The target was a STAS/SEC14 domain-containing protein from Gammaproteobacteria.

Target sequence: MKGQITITHEGDHIKVLADGEKSYQFAEALWSQVIDECQKNQCFNVLGIATTTVPIETYDALEMADLFERLEIDGQYRIAWVEMNPEAYRTIFFIESVLSNRGLPGRVFLEVEEARNWLLKASHS

Starting nanobody, numbered sequentially along the chain: QVQLVESGGGSVQAGGSLRLSCAASGSVSSIDVMGWFRQAPGKEREGVAALIVFNGRTYYADSVKGRFTVSLDNAKNTVYLQMNSLKPEDTALYYCAASTELYSKLLNPEIYDYWGQGTQVTVSA

All structures and binding outcomes here come from computed predictions, not from measurements.

The first change was L102D, in the binder's CDR3, and the predicted hold on the target became far looser. The leucine had packed against I49 in a target strand, while its backbone hydrogen-bonded to the target's R116. The variant could not be placed with confidence. Aspartate probably suited the site poorly because burying a charge beside a hydrocarbon side chain is costly.

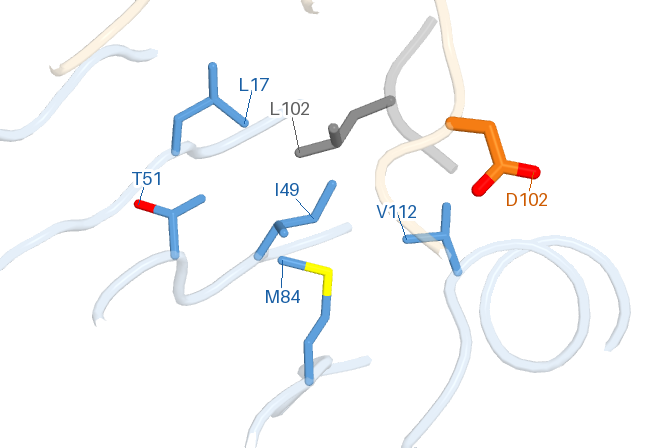
L102D near target residues L17, I49 and M84, with the old side chain in gray, the new one in orange and the target's residues in blue. Each close-up shows one of several predicted models, with close polar atoms joined by dashes; the text follows the consensus of the predictions, so the two can differ.

With D32N in CDR1 and F54L in CDR2, the nanobody was predicted to be a poorer binder than the starting design. D32 had formed a salt bridge with the target's K15, and F54 had lain across the target's strands at Q4, I5, T6, L17, A18 and D19. No reliable pose emerged, and the loss of the charge could not be separated from the loss of the ring.

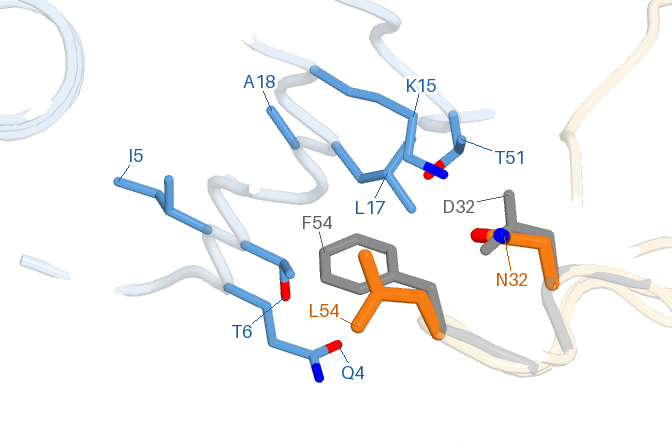
D32N and F54L near target residues Q4, K15 and L17, with the variant laid onto the earlier pose.

The outcome of K105Y, in CDR3, was no real change in predicted binding. The lysine's salt bridge with the target's E111 disappeared, and tyrosine found no lasting partner. Elsewhere, the binder's E101 gained packing against the target's R116, and its R57 lost a hydrogen bond to the backbone of the target's T51. The lysine's salt bridge appeared dispensable, but the change was not kept.

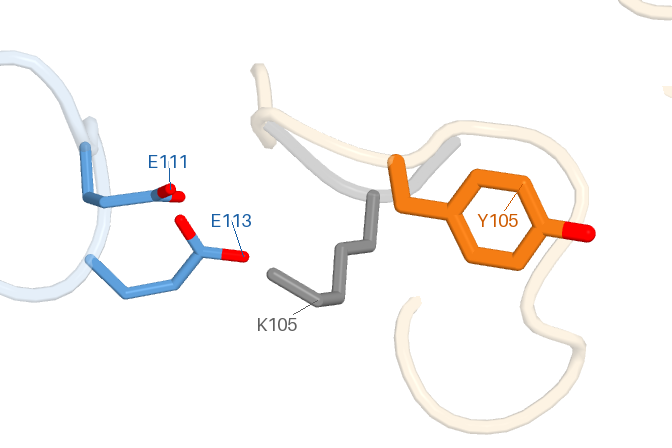
K105Y beside target residues E111 and E113.

Once L102G was introduced, the nanobody became a weaker binder in the prediction, with no dependable pose. Glycine could still offer a backbone hydrogen bond, but it had no side chain to cover the target's I49 and may also have loosened the loop.

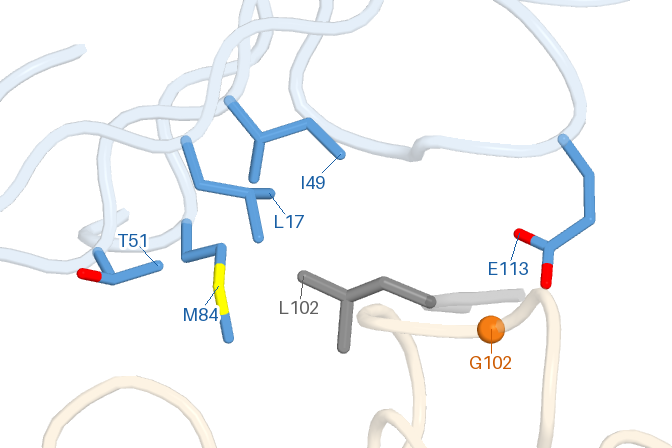
L102G near target residues L17, I49 and M84.

The next variant combined Y59F in CDR2 with S104L in CDR3, and its computed hold was far looser. Y59 had only grazed the target's T53 and M84, whereas S104 had hydrogen-bonded to the target's E111, E113 and the backbone of V112. The pose became uncertain. Leucine's inability to form side-chain hydrogen bonds was a plausible cause, although neither change was tried alone.

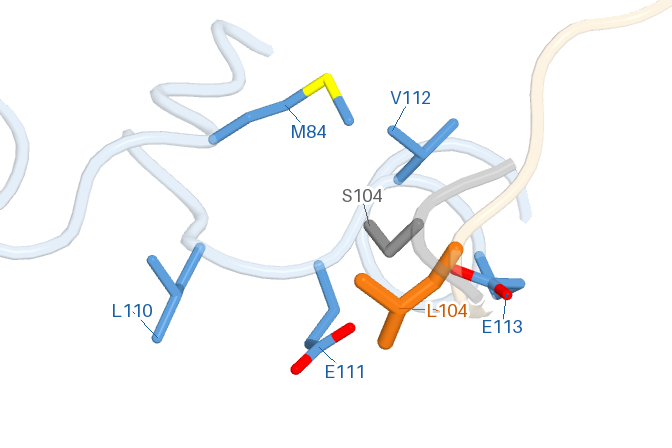
S104L near target residues E111, V112 and E113, with the variant laid onto the earlier pose.

F54N with N55R was predicted to make a far poorer binder, and no convincing complex was found. Besides the ring at 54, the binder gave up an asparagine that had packed on the target's D19 and hydrogen-bonded to D19 and T51. Arginine might have paired with D19 but may have been too bulky; its share of the loss was unresolved.

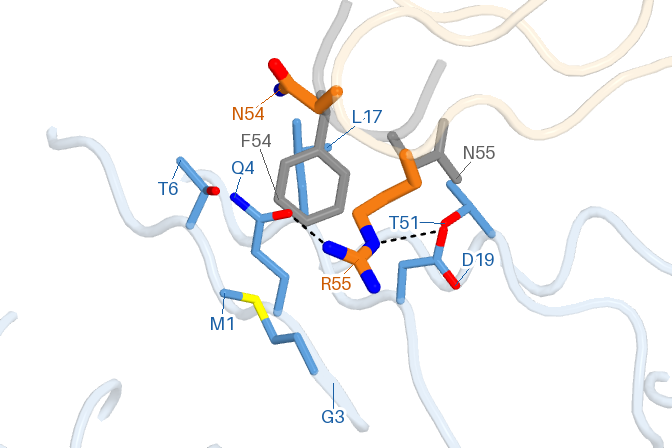
F54N and N55R near target residues Q4, L17, D19 and T51.

Y103F and N108D, both in CDR3, left predicted binding about the same and were not kept. Phenylalanine packed on the target's helical E113 as tyrosine had, suggesting that the hydroxyl mattered little. Position 108 made no persistent contact in either form. The binder's R57 lost its packing on the target's T52, and its E101 lost a salt bridge with the target's R116, at no evident net cost.

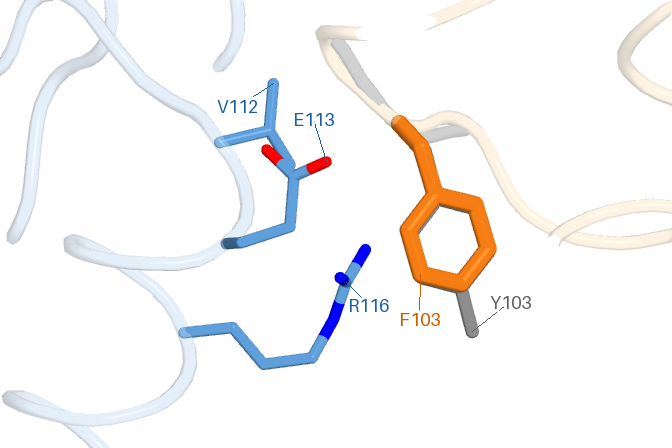
Y103F near target residues V112, E113 and R116.

Once F54Y was introduced, the modelled binder became far weaker and could not be positioned reliably. Only a hydroxyl had been added. Where phenylalanine had rested against the target's strands, there may have been no room or hydrogen-bonding partner for it.

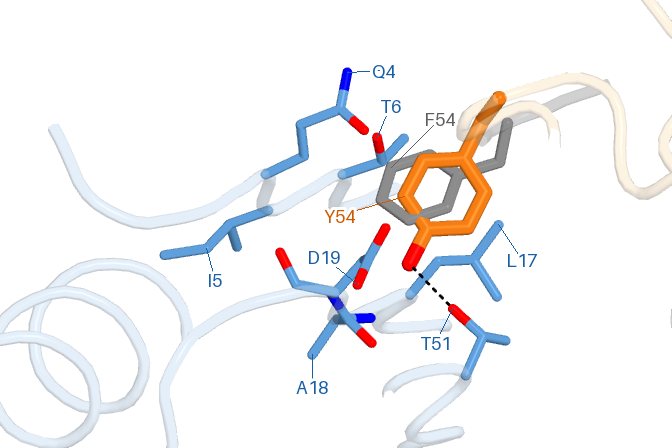
F54Y near target residues Q4, T6, L17 and D19.

The change L102A made the predicted hold far looser, leaving no trustworthy pose. A methyl group was presumably too short to replace leucine against the target's I49. The contacts did not explain why alanine fared worse than glycine.

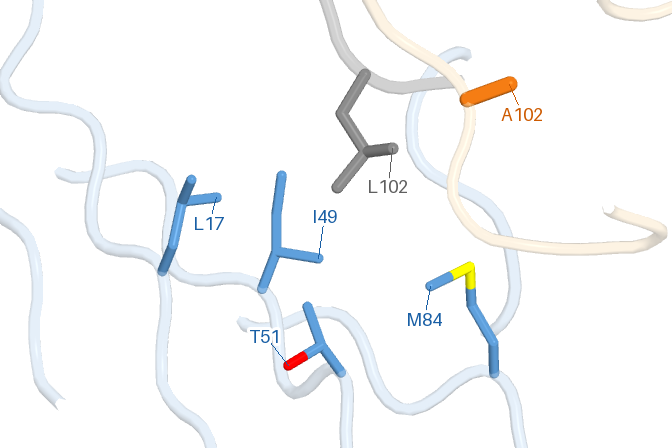
L102A near target residues L17, I49 and M84.

With F54I, the nanobody was expected to be a far poorer binder, and its placement was uncertain. Isoleucine remained nonpolar, but it branches close to the backbone and lacks a flat face. Shape therefore seemed to matter on the target's surface around L17, beyond hydrophobicity alone.

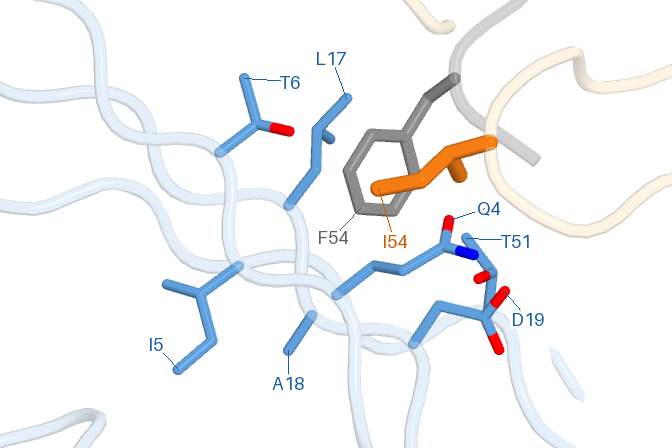
F54I near target residues Q4, T6, L17 and A18.

The outcome of N55D was a large loss of predicted binding, without a credible pose. Aspartate is nearly the same size as asparagine, but it would have brought a negative charge next to the target's D19, making repulsion a likely explanation.

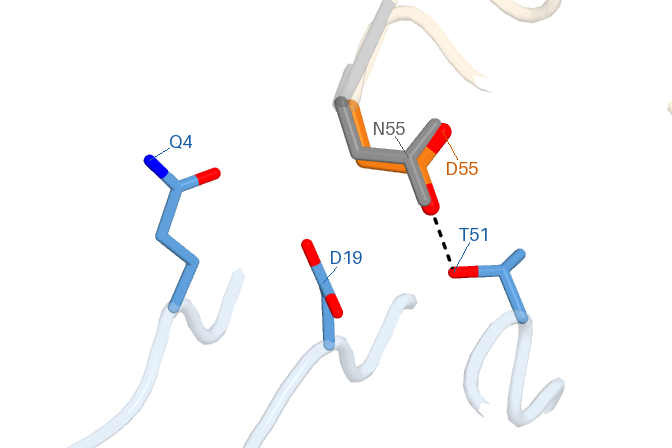
N55D beside target residues Q4, D19 and T51.

Once F54V and N55K were introduced together, the predicted binder became far weaker, with no settled pose. Valine offered less surface to the target's strands than the ring had, and lysine put a long chain where asparagine had met the target's D19. Either could have been responsible. The starting nanobody remained the best design so far.

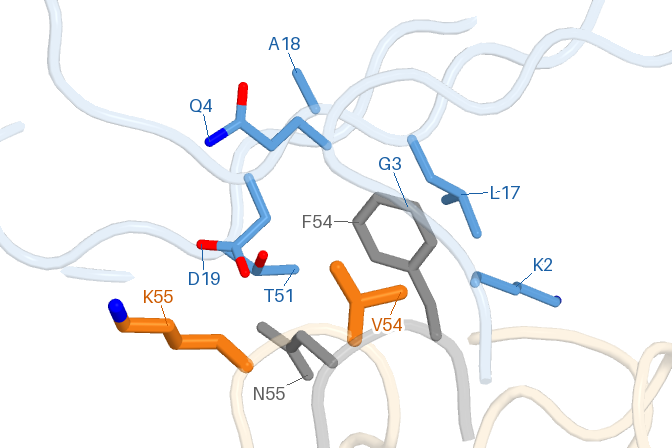
F54V and N55K near target residues Q4, L17, D19 and T51.

F54N was then paired with S104N, and the predicted hold became tighter. Both changes were carried forward. N104 hydrogen-bonded to the backbone of the target's L110 and V112 and packed on E111, giving up serine's hydrogen bonds to E111 and E113. N54 only brushed the target's T6, T8, E10, K15 and L17.

CDR2 also rearranged: N55 moved from the target's D19 to L17, and Y59 replaced R57 in hydrogen-bonding to the backbone of the target's T51. The binder's E101 gained packing on the target's R116. The contacts suggested N104 as the more useful change, but it was not isolated.

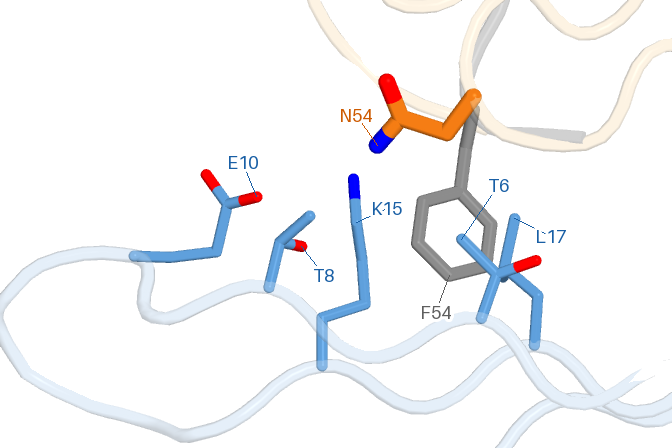
F54N near target residues T6, T8, K15 and L17, with the old binder laid onto the new pose.

R57I with Y103K was predicted to give a poorer binder than this new best design. R57, in CDR2, had by now formed a salt bridge with the target's D19, alongside a hydrogen bond to T53; isoleucine merely packed on D19. K103 made only glancing contact with the target's M84, V112 and E113, where tyrosine had packed on E113. The binder's E101 also lost its packing on the target's R116. Both changes removed contacts, so either may have contributed.

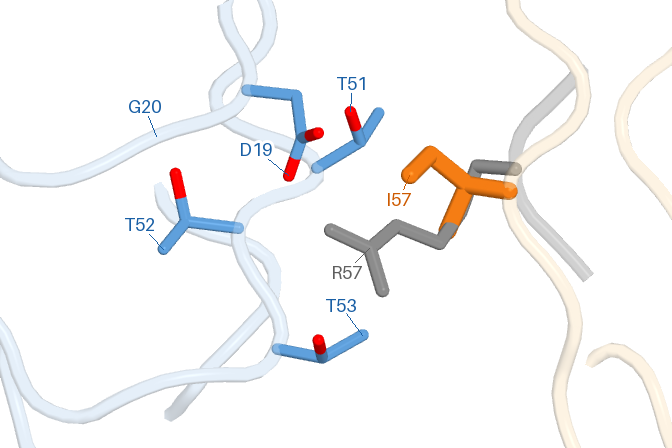
R57I near target residues D19, T51 and T53.

The outcome of I52S with R57N, both in CDR2, was a large loss of predicted binding, and the pose could not be established. I52 had packed on the target's T51. Serine offered less nonpolar surface there, while asparagine lacked the charge and reach that arginine had presented to the target's D19. Their separate effects remained unknown.

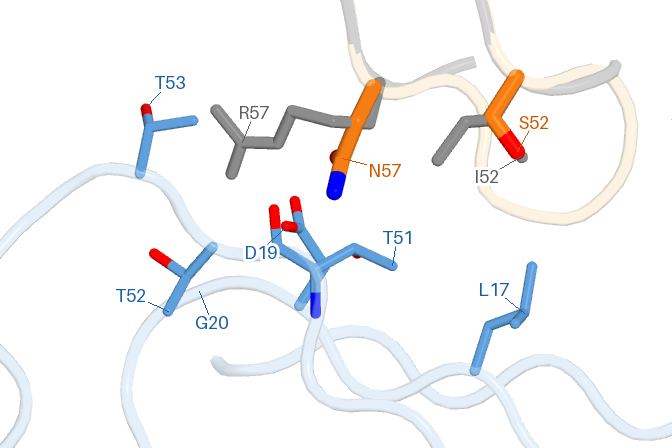
I52S and R57N near target residues D19, T51 and T53, with the variant laid onto the earlier pose.

Once N54F and L102M were introduced, the nanobody became a tighter binder in the prediction, and both were kept. The restored ring packed on the target's Q4, L17, A18, D19 and T51, and the backbone at 54 hydrogen-bonded to Q4. Methionine retained leucine's contacts with the target's I49 and R116 and also reached L17 and M84, plausibly because its flexible chain could follow the nonpolar patch. The binder's N55 returned to the target's D19, and its Y59 released the target's T51. The gain could not be assigned to either change alone.

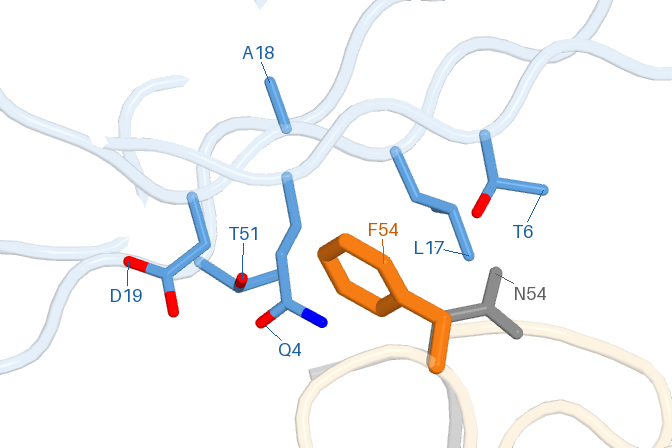
N54F near target residues Q4, L17, D19 and T51, with the old binder laid onto the new pose.

The single change N55A made the predicted hold tighter and was carried forward. Alanine gave up the hydrogen bonds to the target's D19 and T51 but still packed on D19, and the binder's M102 gained packing on T51. Those hydrogen bonds may have barely repaid the cost of shedding water, and a small neutral side chain may have let the surfaces settle closer.

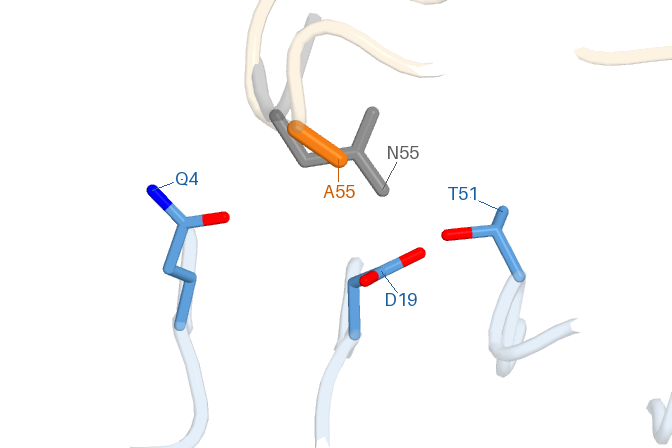
N55A beside target residues Q4, D19 and T51.

With N104D and I111K in CDR3, the nanobody was predicted to be a far poorer binder than the best design so far. D104 kept the hydrogen bond to the backbone of the target's V112 and packed on M84, but lost the contacts with L110 and E111. The binder's position 111, previously without a stable contact, gained a salt bridge with the target's E113. Aspartate cannot donate a side-chain hydrogen bond and sat near the target's glutamates, which may have outweighed the new bridge, though the changes were not separated.

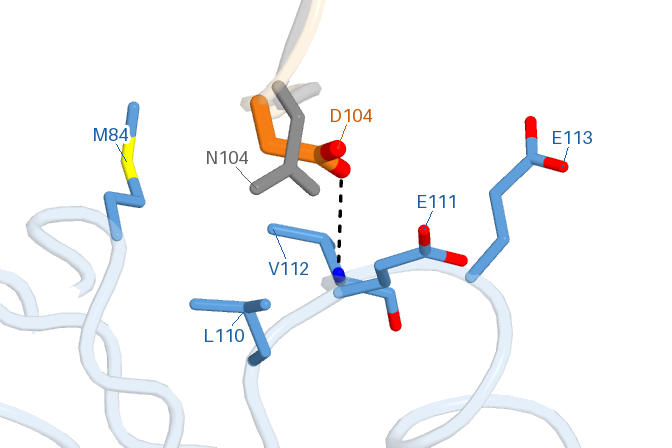
N104D near target residues M84, L110, E111 and V112.

The best design overall carried N55A, L102M and S104N, with F54 restored. It was predicted to bind far better than the start, with moderate confidence in its interface.

Final sequence: QVQLVESGGGSVQAGGSLRLSCAASGSVSSIDVMGWFRQAPGKEREGVAALIVFAGRTYYADSVKGRFTVSLDNAKNTVYLQMNSLKPEDTALYYCAASTEMYNKLLNPEIYDYWGQGTQVTVSA

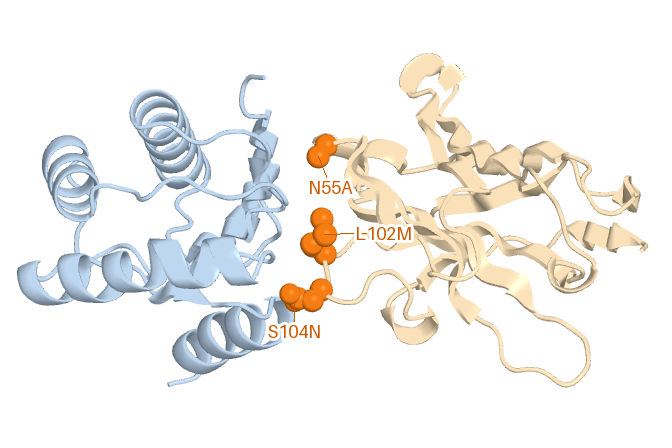
The whole final complex, with the target in pale blue, the binder in pale orange and the side chains that differ from the start as orange spheres.

For this target, the predictions favored a long nonpolar side chain at binder position 102, covering the target's L17, I49 and M84, and phenylalanine at 54, lying across its strands. Asparagine at 54 was tolerated alongside N104, with a rearranged CDR2. Position 55 did best small and neutral, and position 104 with a neutral hydrogen-bond donor facing the backbone of the target's L110 and V112. In support, the binder's D32, R57 and E101 paired with the target's K15, D19 and R116, respectively, while I52 packed on the target's T51 and an aromatic ring at 103 on its E113.

The predictions disfavored very small or acidic residues at 102, tyrosine or isoleucine at 54, and aspartate at 55. Long basic residues at 55, leucine or aspartate at 104, and replacements of R57 also fared poorly, although only in combination with other changes.